The target was a bacterial transcriptional regulator, possibly just one domain of it.

Target sequence: MNAFAALADPTRLRIVEMLAAGERGAGEIAGEFAMSGPAVSQHLKVLREAGLITVRPEAQRRIYTLDRKGFDAMDEWLRRIRRFWGGRLDELERQLRAAPPPTDTGPTDTGETP

Starting binder: SMDFEEMDREENMDRIPDWLAENEDRGLELAREVRRETGTDDPEEIETRASIIFLAEAVEDIENQ

Folding the sequences together gives this model.
Amino acid sequence: MNAFAALADPTRLRIVEMLAAGERGAGEIAGEFAMSGPAVSQHLKVLREAGLITVRPEAQRRIYTLDRKGFDAMDEWLRRIRRFWGGRLDELERQLRAAPPPTDTGPTDTGETP
Amino acid sequence: SMDFEEMDREENMDRIPDWLAENEDRGLELAREVRRETGTDDPEEIETRASIIFLAEAVEDIENQ
């Protein structure tokens, strides 16, 4: 699985964001997501196999950190893709304005019955 | 991980920009999907999440050629 595909999962993206703020043990990661240890271990395995994180033993713990090599090429492409969005922001903003936030859909239509 | 790390950096980096240009409508579709799933109006959050998915598709498609 390529590195971008590994980050497409919202949970794995949030794990990477947490590790960007500092290294963590597996138990700390599990606690932050209210997930079982095995569930978190599966996400960490995918991230490690994608080259995005590394693990080292520390006493009886496993400490996870971001892997700079996995992010070098990704970071460059994430910066470059900004030009794609910069040329399309007007279209995206038009679509967002045409579809208001979900909280507007409830009370506005309650006065009508077919 | 070996798919991205084993890519010839110069060769694959040249192909990714062309792929993105050829798949422009897919990029906008992904942005709409992210907005639907998250409910956010924050364009920066939408762009970040959509860009990750868009690039994941670009890499996978290039490697399957």
């Amino acid at each position: 699985m390529n590195a971008f595909a590994a980050l497409a999962d919202p949970t794995r993206l949030r794990i990477v964001e947490m590790l960007a703020a500092g290294e963590r043990g597996a138990g700390e990661i599990a606690g932050e997501f209210a997930m079982s240890g095995p569930a978190v271990s599966q996400h960490l395995k995918v991230l490690r196999e994608a080259g995005l994180i590394t693990v080292r033993p520390e006493a009886q713990r496993r400490i996870y950190t971001l892997d700079r090599k996995g992010f070098d090429a990704m970071d460059e492409w994430l910066r470059r893709i900004r030009r794609f969005w910069g040329g399309r922001l007007d279209e995206l903003e038009r679509q967002l304005r045409a579809a208001p936030p979900p909280t507007d859909t409830g009370p506005t239509d309650t006065g009508e019955t077919p | 991980s070996m798919d991205f790390e084993e890519m010839d950096r110069e060769e694959n980096m040249d192909r990714i920009p062309d792929w993105l240009a050829e798949n422009e409508d897919r990029g906008l579709e992904l942005a709409r999907e992210v907005r639907r799933e998250t409910g956010t109006d924050d364009p920066e959050e939408i762009e970040t999440r959509a860009s990750i998915i868009f690039l994941a598709e670009a890499v996978e498609d290039i490697e399957n050629q």

All structures here were computed, and every effect on binding was judged from a predicted interface rather than measured.

## Variant 1: L55M

L55M, in binder helix 4, improved predicted binding and became the baseline. Leucine had rested against target Phe4, Trp77 and Ile81, and methionine kept the same partners, while binder Met7 gained contact with target Phe4 and Trp77. The more flexible side chain may have suited this hydrophobic patch in this particular background.

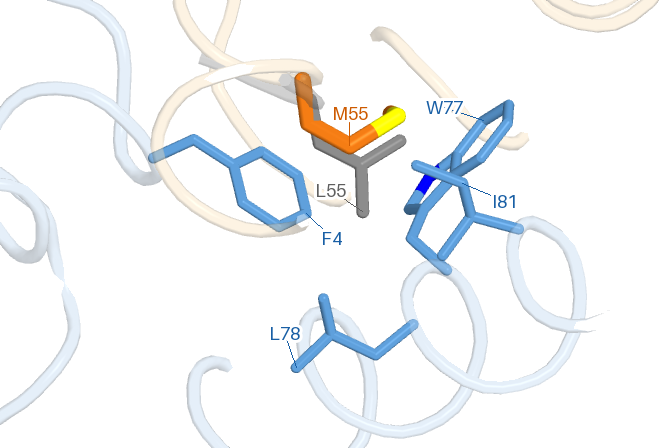
L55M beside target Phe4, Trp77, Leu78 and Ile81, with the old side chain gray, the new one orange and target residues blue. The close-ups each come from a single predicted structure, whose polar contacts are dashed; the text counts only contacts that most of the models share.

## Variant 2: D41Q and P43H

Combining D41Q in a loop with P43H in helix 4 left predicted binding essentially unchanged, so neither was kept. Binder position 41 made no lasting target contact with either side chain. Pro43 had only grazed target Leu89 and Glu93, whereas histidine lay against both and against Asp90, but the added contact brought no net benefit.

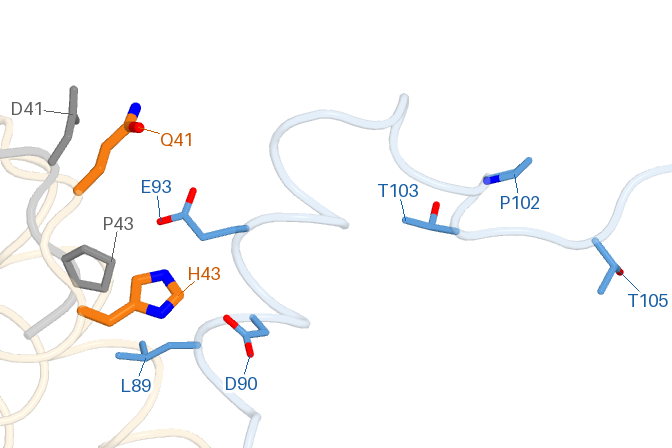
P43H and D41Q, with target Leu89, Asp90, Glu93 and Pro102.

## Variant 3: F4M and P43I

F4M in helix 1 and P43I in helix 4 were together expected to hurt, and were dropped. The binder's Phe4 ring had nestled among target Ala3, Phe4, Leu52, Gly70, Ala73 and Met74; methionine held none of them. Binder Met7 and Asp8 also let go of target Trp77. New contacts from binder Ile43 to target Glu93 and from binder Val59 to Trp77 did not compensate. Losing the ring was the likelier cause, though it was not tested separately.

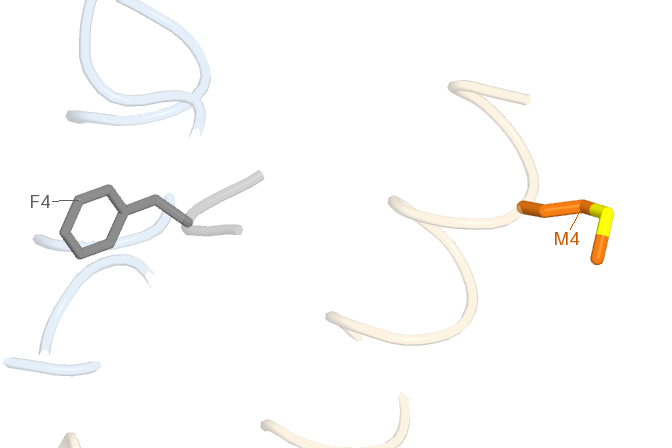
F4M, with the old binder laid onto the new pose and no target residue close enough to draw.

## Variant 4: L28W and F54W

The calculation strongly disfavored L28W in helix 3 paired with F54W in helix 4, and the baseline stood. Binder Leu28 had skimmed target Trp85, Arg88 and Leu92, while binder Phe54 leaned on target Ile81 and Phe84. With both tryptophans, the binder could not be placed reliably. Crowding was plausible, but neither mutation could be singled out.

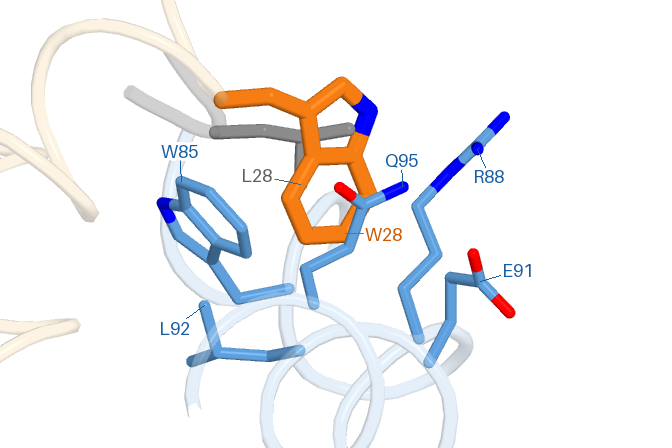
L28W, with target Trp85, Arg88, Glu91, Leu92 and Gln95.

## Variant 5: E47R

E47R, in helix 4, was predicted to diminish binding and was set aside. Glutamate had formed a salt bridge with target Arg82 and touched Trp85 and Leu89. Arginine kept Leu89 but paired with target Asp90 and Glu93 instead. The binder shifted, losing contacts that included the hydrogen bond from its Asp8 to target Trp77. In this background, the new charge pairing may have drawn it into a poorer position.

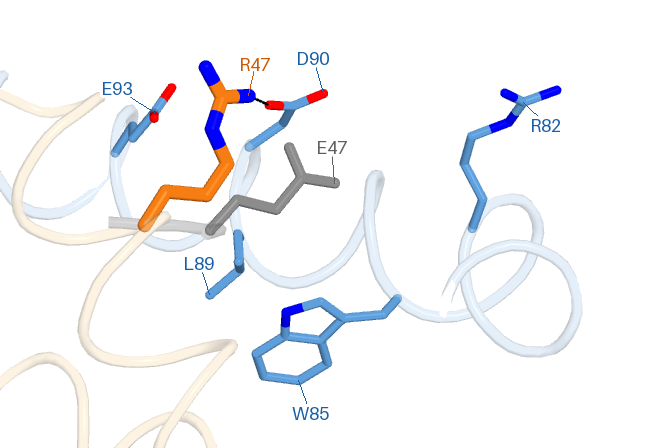
E47R among target Arg82, Trp85, Leu89, Asp90 and Glu93.

## Variant 6: M55L and V59I

Predicted binding fell sharply with M55L and V59I, both in helix 4, so they were discarded. Binder Met55 had covered target Phe4, Trp77 and Ile81, and binder Val59 had met target Asn2; the variant had no dependable pose. Because M55L merely restored the starting residue, suspicion fell on the larger isoleucine near the target's N-terminus.

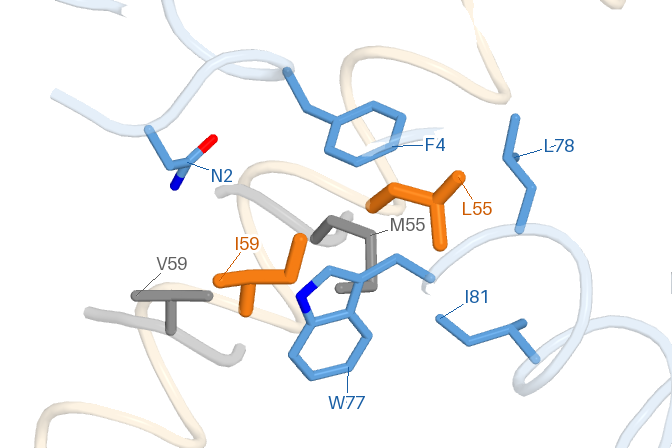
M55L and V59I, with target Asn2, Phe4, Trp77 and Ile81.

## Variant 7: F4Y

F4Y was expected to reduce affinity and was not adopted. Tyrosine adds only a hydroxyl, yet it lost the whole site that binder Phe4 had filled around target Leu52, Ala73 and Met74. The pose moved, and binder Met7 and Asp8 again came away from target Trp77. A snug, nonpolar pocket probably had neither room nor a hydrogen-bond partner for that hydroxyl.

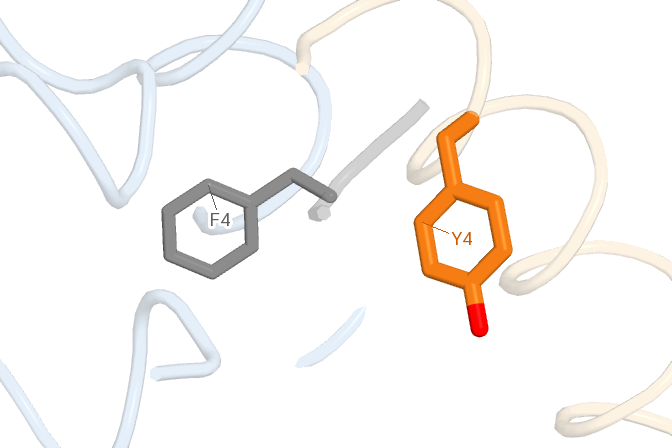
F4Y, with the old binder overlaid on the new pose and no target residue near enough to show.

## Variant 8: A50W

A50W, in helix 4, made little difference to predicted binding, and alanine stayed. The small methyl had sat against target Trp85, while the indole reached Leu89 and Leu92 instead. As the binder shifted, its Leu20 and Glu24 picked up target Trp85, but its Asp8 lost target Trp77 and its Met13 lost target Arg80. Gains and losses apparently canceled.

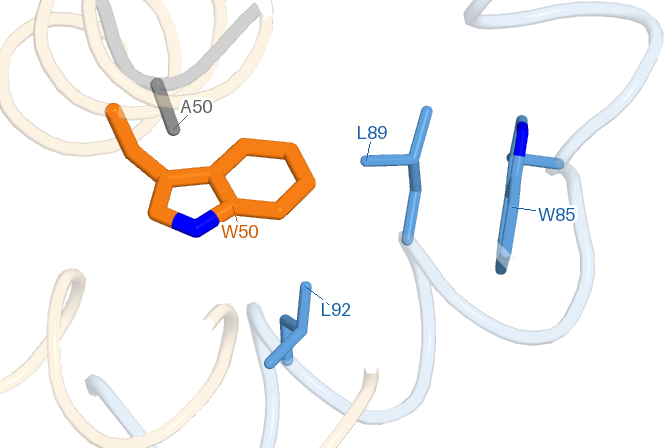
A50W beside target Trp85, Leu89 and Leu92.

## Variant 9: D41T and P43M

D41T with P43M was predicted to boost binding, and both entered the baseline. Binder Thr41, like the aspartate, had no stable target partner. Where proline had brushed target Leu89 and Glu93, methionine settled against Glu93 and Leu96. A long nonpolar side chain reaching that leucine could explain the gain, although removing the loop's negative charge may also have mattered.

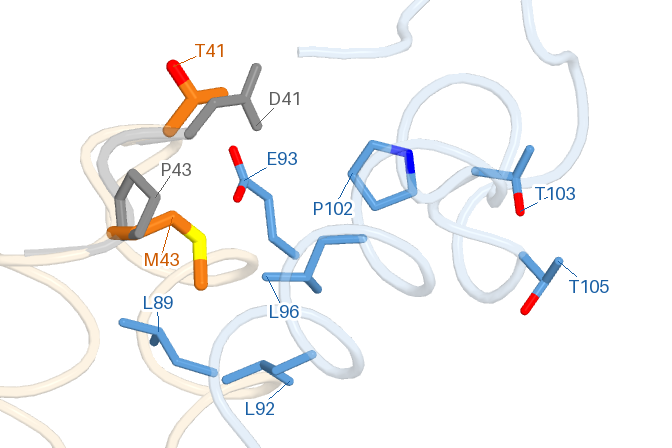
P43M and D41T, with target Leu89, Leu92, Glu93 and Leu96.

## Variant 10: G27F and M43P

G27F in helix 3, together with the reversion M43P, was expected to hurt badly and was rejected. Binder Gly27 had lain just within reach of target Trp85, and binder Met43 against target Glu93 and Leu96. No trustworthy pose emerged. Earlier baselines had tolerated proline, so a phenyl ring forced into a glycine-sized space seemed the more probable problem.

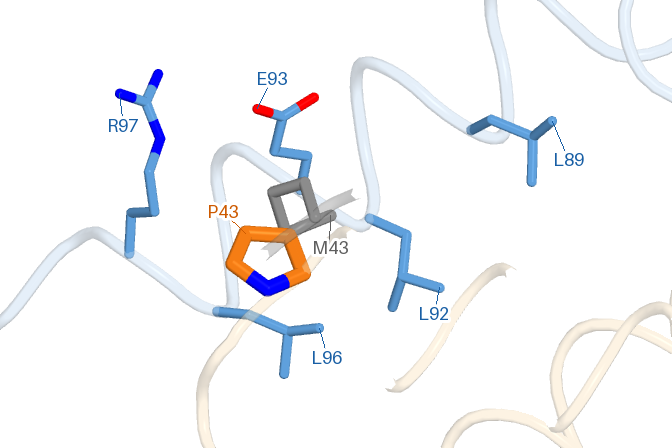
M43P, with target Leu89, Leu92, Glu93, Leu96 and Arg97.

## Variant 11: M2K and S51N

M2K near the binder's N-terminus and S51N in helix 4 greatly reduced predicted binding; neither was retained. Lysine lost methionine's faint contact with target Asn2. Asparagine preserved serine's contact with target Ile81 and its hydrogen bond to Trp85, and also pressed on that ring. However, binder Phe4 lost target Ala3, and binder Met7 lost target Phe4 and Trp77. Either mutation might have loosened helix 1.

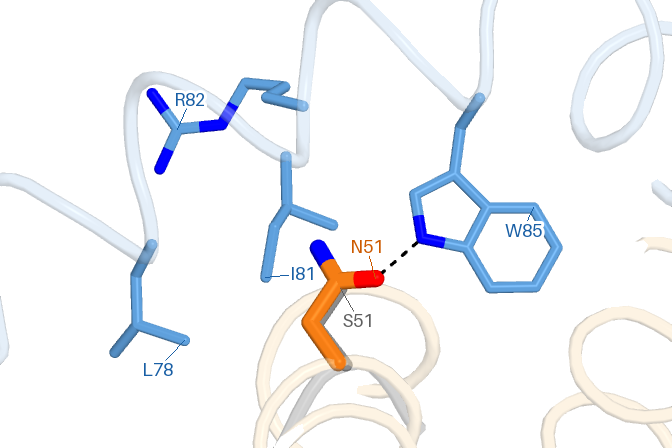
S51N among target Leu78, Ile81, Arg82 and Trp85.

## Variant 12: R35F and F54W

The calculation was roughly indifferent to R35F in helix 3 plus F54W, leaving the baseline as it was. Binder position 35 touched target Leu96 either way. Phe54 had been contacting only target Phe84, and tryptophan added Ile81. Binder Pro17 and Leu28 gained contacts too, but binder Met7 and Asp8 lost theirs with target Trp77, perhaps offsetting any benefit.

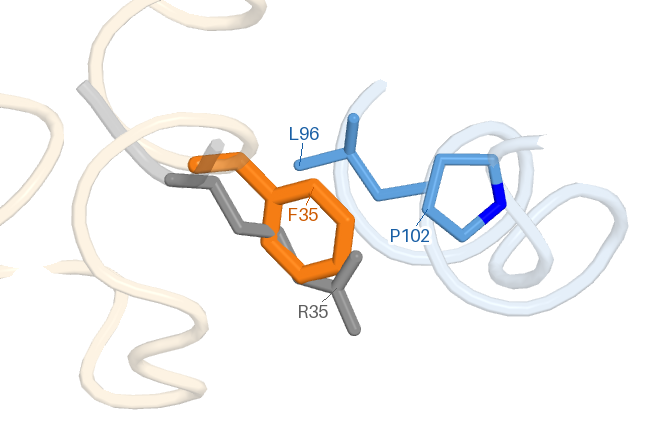
R35F beside target Leu96 and Pro102.

## Variant 13: M13A, P17D and F54W

M13A and P17D in helix 2, combined with F54W, were expected to enhance affinity, and all three were carried forward. Binder Ala13 kept methionine's contact with target Trp77 but gave up Arg80. That arginine also lost its salt bridge to binder Asp8 and formed one with the new Asp17, where proline had had no steady partner. Binder Trp54 extended from target Phe84 onto Trp85. The charge pair and broader aromatic packing both looked useful, but their effects could not be separated.

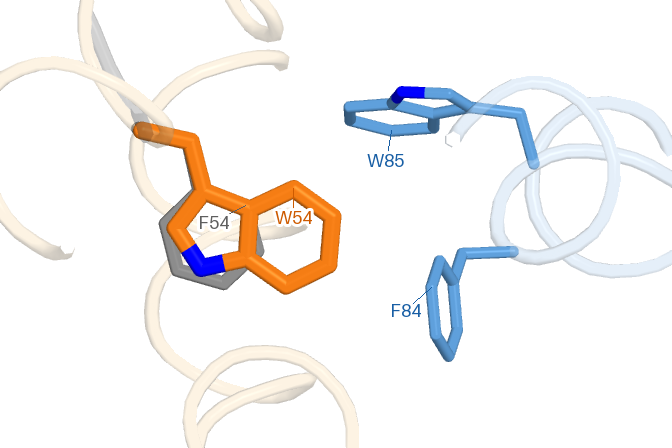
F54W beside target Phe84 and Trp85.

## Variant 14: A31P

Predicted binding stayed about level with A31P in helix 3, which was not kept. The side chain traded target Trp85 for Leu92. Binder Glu47 lost its salt bridge to target Arg82, and binder Ser51 its hydrogen bond to target Trp85. Proline also tends to strain helices, and the contacts did not explain why it cost so little.

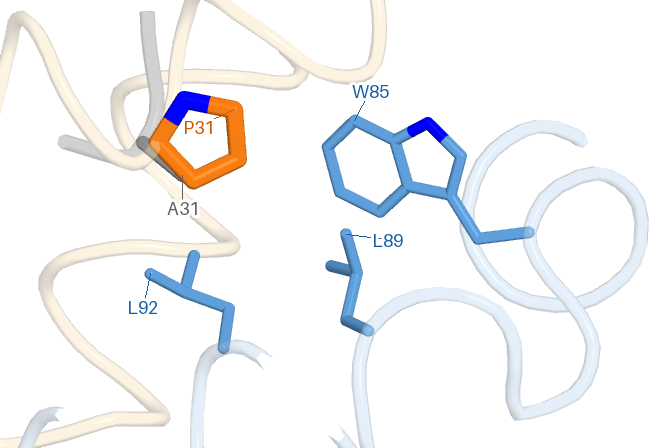
A31P, with target Trp85, Leu89 and Leu92.

## Variant 15: M7F

M7F, in helix 1, was predicted to diminish binding severely, so methionine remained. Both side chains lay against target Phe4 and Trp77, leaving no lost contact to account for the drop. Possibly a rigid ring fitted against those two aromatics less well than a flexible chain.

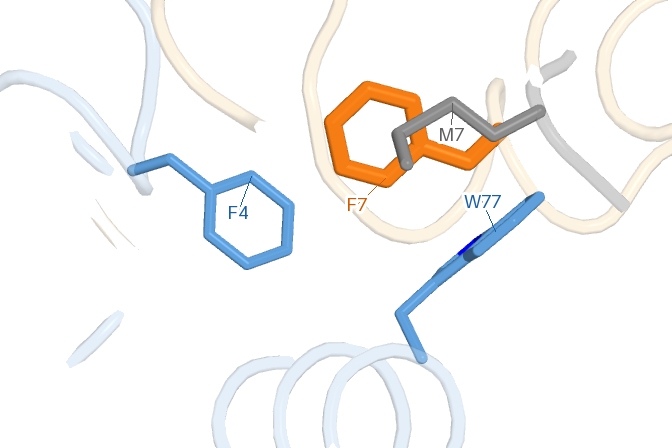
M7F beside target Phe4 and Trp77.

## Variant 16: D8N and R35H

The calculation favored D8N in helix 1 with R35H in helix 3, making this the new baseline. Binder Asn8 hydrogen-bonded to target Trp77 as aspartate had, and binder His35 took over arginine's contact with target Leu96. With the partners unchanged, the reason was unclear, though both mutations reduced charge next to largely nonpolar target side chains.

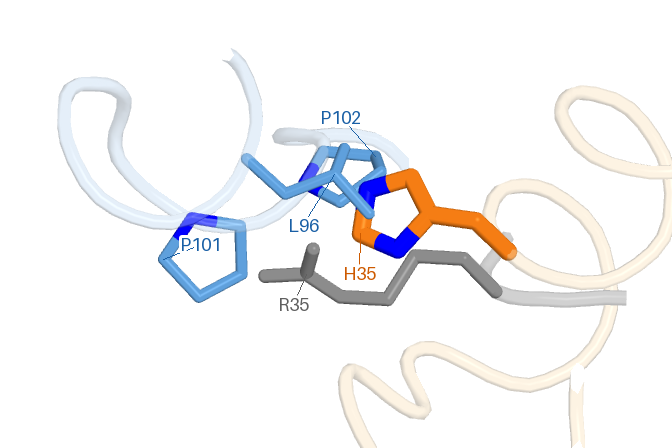
R35H, with target Leu96, Pro101 and Pro102.

## Variant 17: E24D, R36P and W54I

E24D and R36P in helix 3, along with W54I, reduced predicted binding and were abandoned. Binder Asp24 maintained glutamate's salt bridge to target Arg88, and position 36 had no regular target contact before or after. Binder Trp54 had spanned target Ile81, Phe84 and Trp85, but isoleucine scarcely reached Ile81, and binder Ala21 lost Phe84 as well. Lost aromatic packing was a likely contributor, as was a proline within a helix.

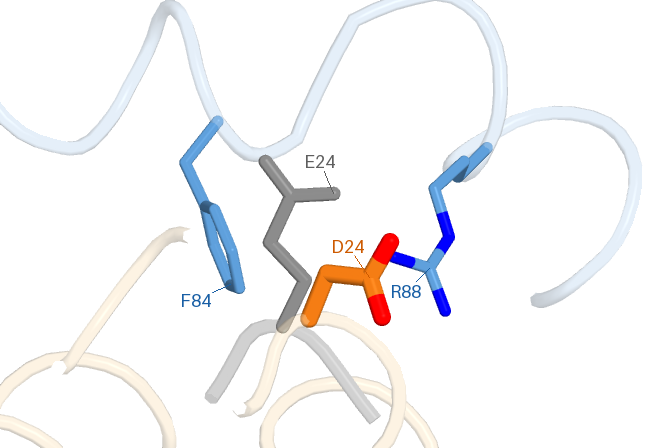
E24D beside target Phe84 and Arg88.

## Variant 18: E47R and M55L

Together, E47R and M55L were expected to help, and both joined the baseline. Binder Leu55 retained methionine's partners, target Phe4, Trp77 and Ile81. This time binder Arg47 stayed on target Trp85 and Leu89 and lay alongside Arg82, replacing a salt bridge with neighboring like charges. Binder Ile52 also lost target Leu78, so the contacts offered no clear reason for the gain. Both mutations had appeared in disfavored variants, suggesting that their effects depended on the surrounding sequence.

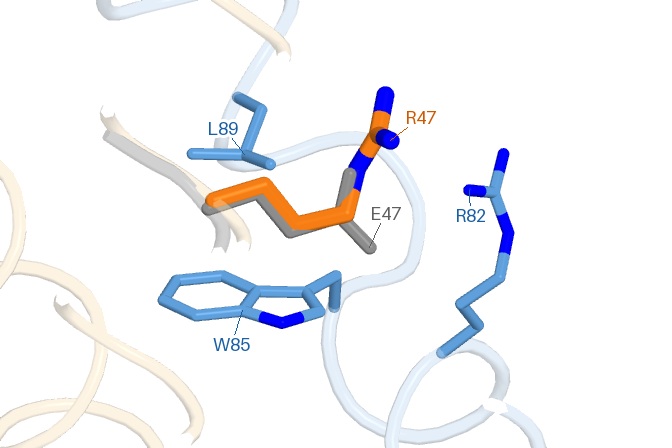
E47R, with target Arg82, Trp85 and Leu89.

## Variant 19: L28Y, I52V and E63Q

L28Y in helix 3, with I52V and E63Q in helix 4, was expected to reduce affinity greatly, and the baseline held. Binder Tyr28 leaned on target Arg88, which leucine had only skimmed, while position 63 stayed at the fringe of target Asn2. Shortening binder Ile52 kept target Phe4 and Leu7 but exchanged Ala8 and Leu13 for Leu78. Binder Asp17, Leu20 and Ala21 all lost target Phe84. Either disturbance could have mattered, and no single mutation could be blamed.

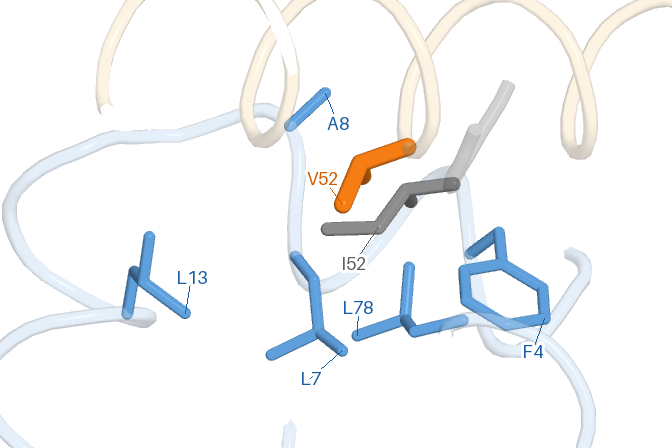
I52V among target Phe4, Leu7, Ala8, Leu13 and Leu78.

## What the predictions favored

The best design was variant 18, with predicted binding far better than the starting binder's and a confidently modelled interface. It carried D8N, M13A, P17D, R35H, D41T, P43M, E47R and F54W, with position 55 back at leucine.

Final binder: SMDFEEMNREENADRIDDWLAENEDRGLELAREVHRETGTTDMEEIRTRASIIWLAEAVEDIENQ

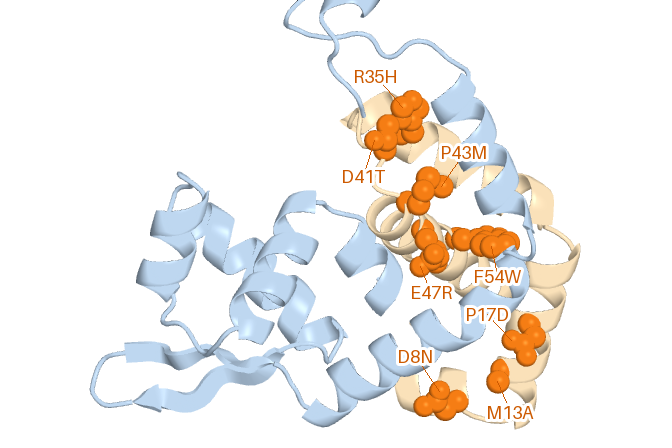
The final complex, with the target pale blue, the binder pale orange and side chains that differ from the start as orange spheres.

The predictions favored a binder that covered the target's aromatic residues with closely fitted nonpolar side chains. In helix 1, that meant phenylalanine at position 4 for the pocket around target Leu52 and Met74, methionine at 7 against target Phe4 and Trp77, and a hydrogen-bond acceptor at 8 for Trp77. In helix 4, binder Ile52 and either leucine or methionine at 55 packed around target Phe4, a small Ser51 hydrogen-bonded to target Trp85, and an aromatic at 54, finally tryptophan, covered target Ile81, Phe84 and Trp85.

Around that core, the favored design placed acidic side chains at binder position 17, facing target Arg80 and Arg83, and at 24 and 25, facing Arg88. Binder His35 and Met43 extended the packing along the target's Leu89 to Leu96 stretch. Position 47 followed no simple charge rule, since arginine was disfavored in one background and part of an improvement in another.

The clearest things to avoid were tyrosine at binder position 4 and phenylalanine at 7, each disfavored alone. Methionine at 4, aromatics at 27 or 28, larger residues at 51 or 59, and smaller ones at 52 or 54 were suspect too, but were tested only alongside other mutations. Extra bulk or contact did not reliably improve predicted binding, particularly when helix 1 lost its hold on target Phe4 and Trp77.